User: The target is a DUF4442 domain-containing protein from Bacteroidota: MQKTTTRWLHSPWRLWLFLWWKLPAAAFMGLRLAHLDAEQSAVWLPYGWRSQNPFRSIYFAAQCAAAELSTGLPAWLAVQEQPVPVSMLVTRVEADFLKKANQPLRFTCTSVRDIADAVQRAAQTDAPCEVRVLSTGTLPDGTEVARVWISWSFKRKSNRTGLQGGGPQVG

The starting design is a 75-residue minibinder: GSEEVLRRIATVSELIERIENNEPVNLRDTFRIGMEAVIYVDEYEDDPDVSAEDLARLDALTRRLAAALERHYRQ

The predicted pose of the binder on its target:
């Protein structure tokens, strides 16, 4: 995978174009990349009209989407780095909502290495490789408001070398 | 090469004009074209056979396209 695909992730307007193209629900909610390196990935979820529920708190599904994206971006990058095509799919989302939130939230995954390891194993075997990782939602002052576990399944693609447009989903 | 970057400039410029004149565009294709221009600029940034001035122009136009799309959706 080329290093050039990661540079635009850190540009707000370039990531905005990508999300509207490939993951418009995330773009609609206003999700933004806060941090991404080999150990940590974090996504901002703004508080606004597009992310709130009828009670002026952040909609729980928007929180789950932010948590999923915080794990899905590292997963997608890891998949792009493999010498063979690897599919990625969320198989389970589990969440604890600890506090109502009416401010922007940061969803942080510190298991980026575990995700990369699972992708690498999946690229080297004929069997699916699953990993369950936590994304923690925090207020700007650091108070924990949510814990969301995302289960990812990675599988090396079969010999369908002519397949177009049907590849793994990002996010 | 050089012909490809100029073709992309023309396409992005036309989309900006249509959006600003409230003419219909296919939104999915427009986001795709914008993002493909972003990727093209990154891929050919160091290619000596592609004009750096033309790449910078394409990148600047693509940013304008994103801004025009954002204004359209905000309304």
């Amino acid at each position: 995978m080329q290093k050039t695909t990661t540079r635009w992730l850190h540009s707000p307007w370039r990531l905005w174009l990508f999300l509207w193209w490939k993951l418009p629900a995330a773009a609609f909610m206003g999700l933004r990349l806060a941090h991404l390196d080999a150990e940590q990935s974090a996504v901002w979820l703004p508080y606004g009209w597009r992310s709130q529920n009828p009670f002026r708190s952040i909609y729980f599904a928007a929180q789950c989407a932010a948590a999923e994206l915080s794990t899905g971006l590292p997963a997608w990058l890891a998949v792009q780095e493999q010498p063979v095509p690897v599919s990625m799919l969320v198989t389970r989302v589990e969440a604890d909502f600890l506090k109502k939130a009416n401010q922007p939230l940061r969803f942080t995954c510190t298991s980026v290495r575990d995700i990369a390891d699972a992708v690498q194993r999946a690229a080297q075997t004929d069997a699916p490789c699953e990993v369950r990782v936590l994304s923690t939602g925090t207020l700007p002052d650091g108070t924990e408001v949510a814990r969301v576990w995302i289960s990812w399944s990675f599988k090396r693609k079969s010999n369908r070398t002519g397949l177009q447009g049907g590849g793994p989903q990002v996010g | 090469g050089s012909e490809e970057v100029l073709r992309r400039i023309a396409t992005v410029s036309e989309l900006i004009e249509r959006i600003e004149n409230n003419e219909p565009v296919n939104l999915r294709d427009t986001f795709r074209i914008g993002m493909e221009a972003v990727i093209y600029v990154d891929e050919y940034e160091d290619d000596p056979d592609v004009s750096a001035e033309d790449l910078a122009r394409l990148d600047a136009l693509t940013r304008r396209l994103a801004a025009a799309l954002e204004r359209h959706y905000r309304q």

Where do they meet?

Model: The binder's second and third helices cover a hydrophobic, helical patch formed by target W8, W13, W16, L17, F18, W20 and W21. Binder E45 and D59 make salt bridges with target R7 and R14, respectively. All structures and outcomes here are predictions, with no measurements behind them.

User: Binder D42, in helix 2, only grazes target R7 and W8. What does D42E do?

Model: Predicted binding is stronger, and this variant becomes the incumbent, the design that further mutations build on. E42 hydrogen-bonds to target T5 and the backbone of R7 and W8, resting against those residues too. The extra methylene probably brings the carboxylate within reach.

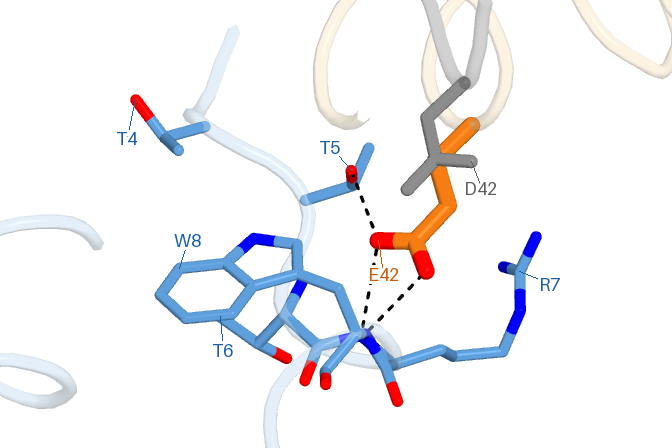
D42E is shown near target T5, R7 and W8, with the old side chain gray, the new one orange and target residues blue. Here and below, any dashes link polar atoms that lie close in one sampled model; a bond that most other predictions lack is treated as absent in the text.

User: Binder I39, in the same helix, brushes target W8. What about I39E?

Model: The calculation has no real preference, so I39 stays. Glutamate also just skims target W8, suggesting that this position contributes little.

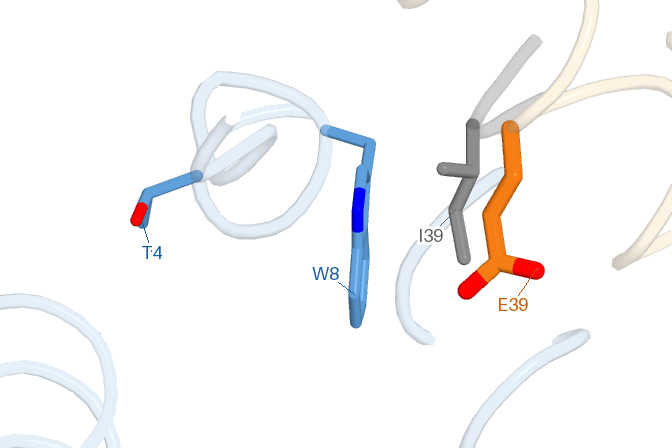
I39E is shown with target T4 and W8.

User: Binder A66, in helix 3, sits against target W16 and L17. How does A66E fare?

Model: It is strongly disfavored by the calculation and is dropped. No reliable bound arrangement emerges, plausibly because a larger, charged side chain cannot fit against that greasy surface.

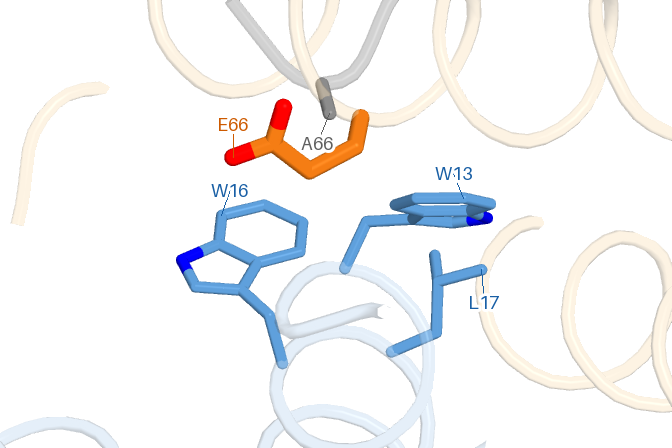
A66E is shown with target W13, W16 and L17.

User: And R32Y, where the binder's helix 2 arginine lies against target W21?

Model: Predicted binding is weaker, so R32 remains. Tyrosine still meets target W21. Elsewhere, binder D46 gains a salt bridge with target K3, while binder E42 loses its packing against target W8. These shifts do not clearly explain the result.

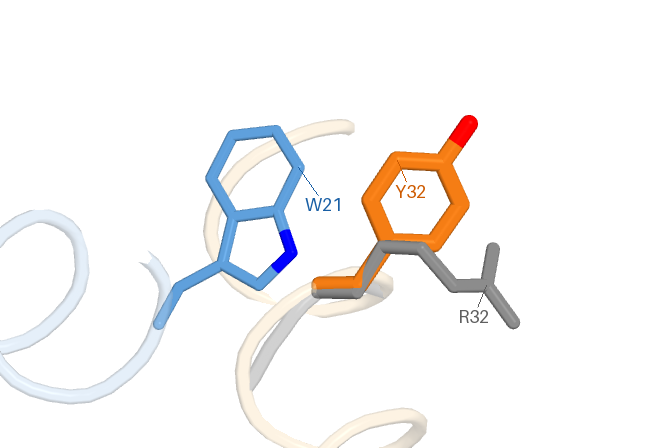
R32Y is shown beside target W21.

User: In helix 2, binder F31 contacts target W16, L17, W20 and W21, while binder E42 engages target T5, R7 and W8. What if F31V and E42Q come together?

Model: The pair is expected to hurt, and the incumbent stands. V31 reaches only target W20 and W21, and Q42 touches target R7 without the former hydrogen bonds. Binder E70 gains a salt bridge with the target's R32. Lost contacts at either mutated position could be responsible.

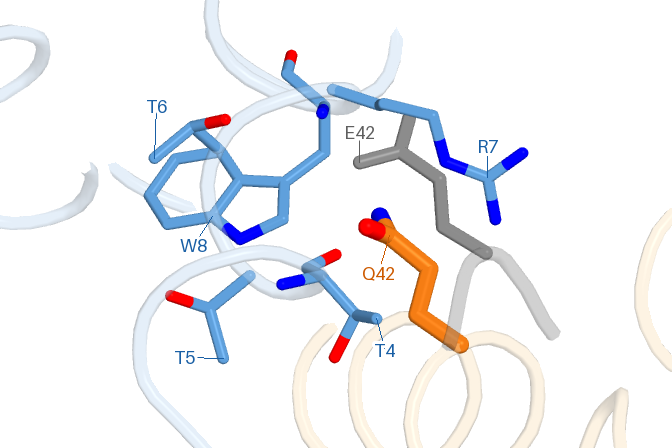
E42Q is shown near target T5, R7 and W8.

User: Binder M35, in helix 2, nestles among target W8, L17, F18 and W21, and binder R63, in helix 3, leans on target W13. What of M35Q with R63M?

Model: Predicted binding is much weaker, and neither is kept. The binder cannot be placed with confidence. A polar amide may suit methionine's hydrophobic surroundings poorly, though R63M could also contribute.

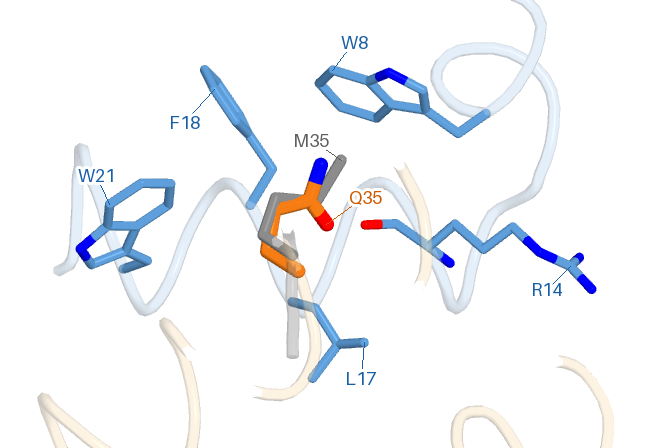
M35Q is shown among target W8, L17, F18 and W21.

User: Binder Y40, in helix 2, has no consistent contact with the target. Does Y40F matter?

Model: The prediction is essentially unchanged, so Y40 stays. Phenylalanine makes no lasting contact either, and the hydroxyl seems unimportant to the interface.

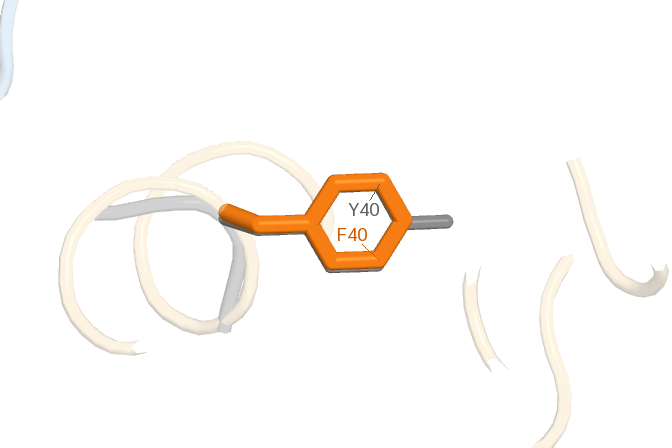
Y40F is shown with no target residue close enough to draw.

User: Binder V38, in helix 2, touches target W8, W13 and R14. What happens when V38M accompanies F31T, at the position facing target W16, L17, W20 and W21?

Model: The calculation heavily disfavors this variant, leaving the incumbent in place. It yields no dependable complex. Threonine may be too polar, or methionine may crowd valine's space, but their effects cannot be separated.

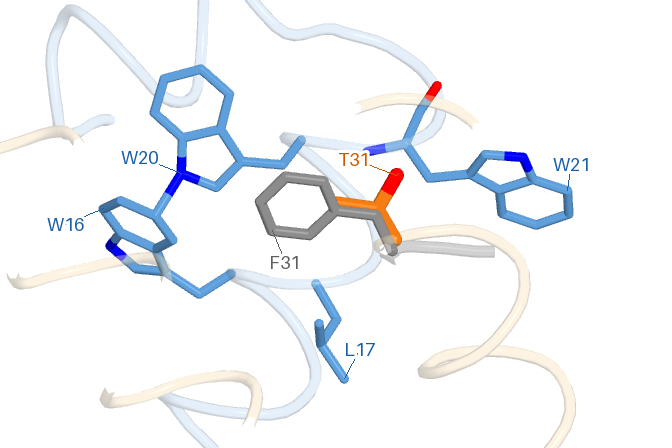
F31T is shown with target W16, L17, W20 and W21.

User: Binder R74 sits in a loop without a regular partner on the target. What about R74F?

Model: This mutation is expected to help, and it joins E42 in the incumbent. F74 settles against target W16 and W20, probably extending the hydrophobic interface over their indole rings.

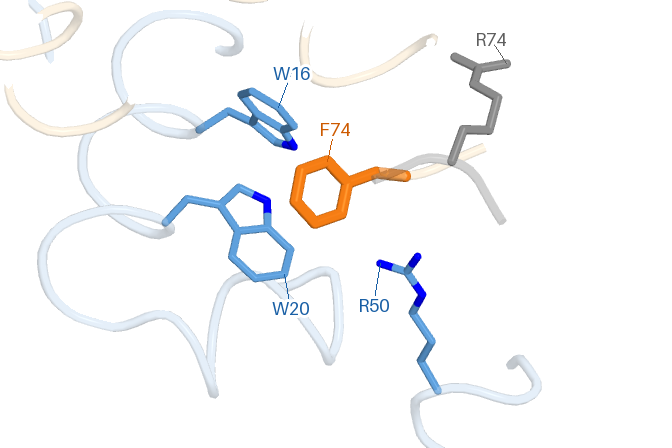
R74F is shown with target W16, W20 and R50.

User: How about F31R, replacing the binder ring that meets target W16, L17, W20 and W21?

Model: Predicted binding is far weaker, so it is set aside. R31 retains target W20 and W21 and hydrogen-bonds to the W20 backbone, but loses W16 and L17. Binder A66 also loses target L17. The hydrogen bond probably cannot repay the cost of putting a charge among hydrophobic groups.

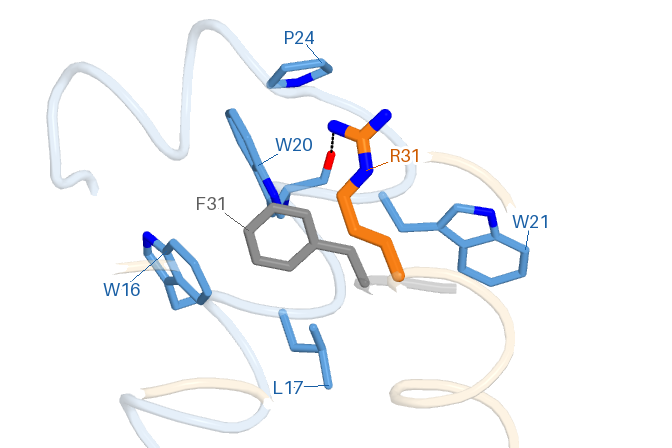
F31R is shown with target W16, L17, W20, W21 and P24.

User: Binder R28, in helix 2, grazes target W21, and binder T62, in helix 3, rests on target W13. What do R28L and T62W do together?

Model: They are expected to hurt badly, and neither carries forward. L28 still only skims target W21, while W62 contacts target W13, R14 and L17. Binder A66 and E70 pick up target W13, and binder E42 forms a salt bridge with target R14. However, binder F31 loses target L17, binder V38 loses target W13, and E42 loses its hydrogen bond to the target's R7 backbone. The bulky tryptophan may disturb the fit, though it is not tested alone.

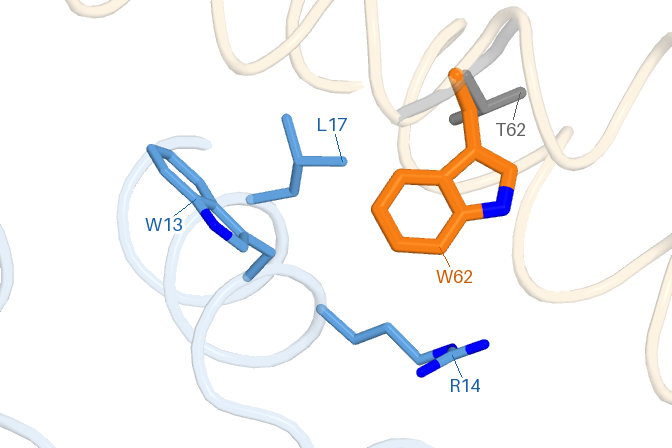
T62W is shown with target W13, R14 and L17.

User: What about F31V alone, at the binder position touching target W16, L17, W20 and W21?

Model: Predicted binding is about the same, so the incumbent holds. V31 keeps target L17, W20 and W21, and binder Q75 gains a backbone hydrogen bond to target R50. A smaller hydrophobic residue apparently suffices. That casts suspicion on E42Q in the earlier pair, although that variant lacks F74.

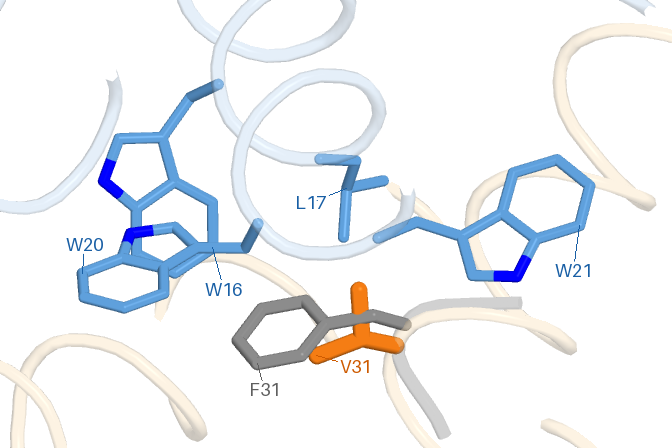
F31V is shown with target W16, L17, W20 and W21.

User: Binder M35 contacts target W8, L17, F18 and W21, and binder F74 covers target W16 and W20. What follows from M35E with F74Q?

Model: The pair is sharply disfavored by the calculation and discarded. No trustworthy placement is found. Both mutations put polar groups against aromatic surfaces, so either or both could be to blame.

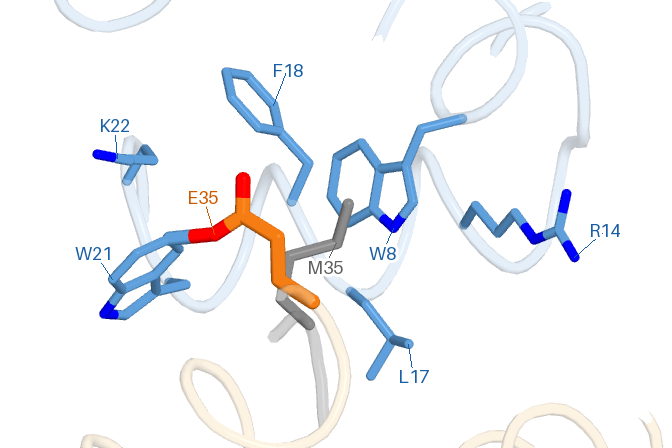
M35E is shown among target W8, L17, F18 and W21.

User: Binder E70, in helix 3, lies against target W16. What if E70G comes with F31L, replacing the ring beside target W16, L17, W20 and W21?

Model: The calculation favors this variant, which becomes the incumbent. L31 contacts target W20 and W21, G70 scarcely reaches target W16, and binder Q75 gains a backbone hydrogen bond to target R50. That bond also appears with the neutral F31V, so the contacts leave the gain unexplained, and neither mutation can be credited alone.

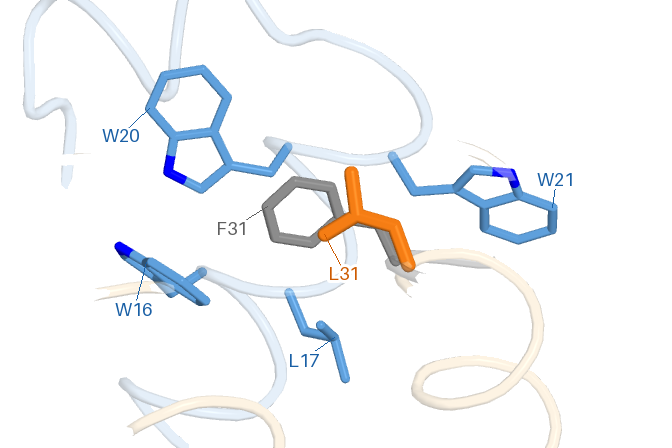
F31L is shown with target W16, L17, W20 and W21.

User: Binder E45, in a loop, forms a salt bridge with target R7. What does E45R do?

Model: The prediction hardly moves, and E45 stays. R45 puts a positive charge near target R7, yet the reversal is tolerated, perhaps because water screens the charges there.

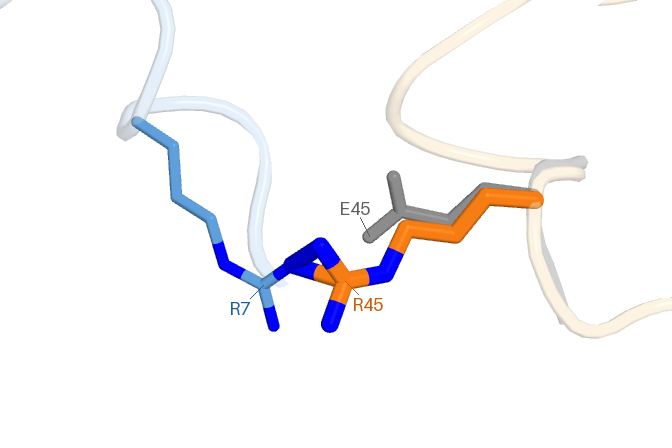
E45R is shown beside target R7.

User: Which design comes out best overall?

Model: It carries F31L, D42E, E70G and R74F, with a confidently modelled interface and much stronger predicted binding than the start: GSEEVLRRIATVSELIERIENNEPVNLRDTLRIGMEAVIYVEEYEDDPDVSAEDLARLDALTRRLAAALGRHYFQ

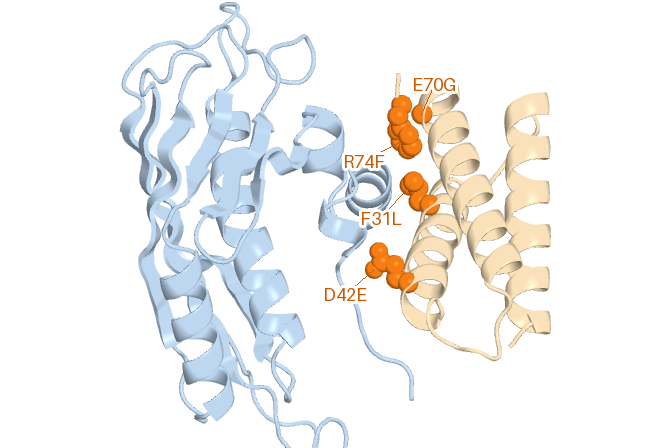
The whole final complex is shown with the target pale blue, the binder pale orange and side chains that differ from the start as orange spheres.

User: What does this target want from a binder?

Model: The predictions favor hydrophobic cover for its tryptophans, with hydrogen bonds alongside. The clearest gains come from binder F74 against target W16 and W20, and binder E42 reaching target T5 and the backbone of R7 and W8.

Binder position 31 accepts phenylalanine or valine, and leucine is favored together with G70, while arginine is strongly disfavored. Binder A66 appears best kept small and uncharged. Paired mutations suggest, less directly, keeping binder M35 hydrophobic and V38 and T62 compact. Arginine is preferred to tyrosine at binder position 32, whereas the mutations tried at 39, 40 and 45 make little difference. Above all, the predictions favor keeping new charges, polar groups and excess bulk out of the hydrophobic center.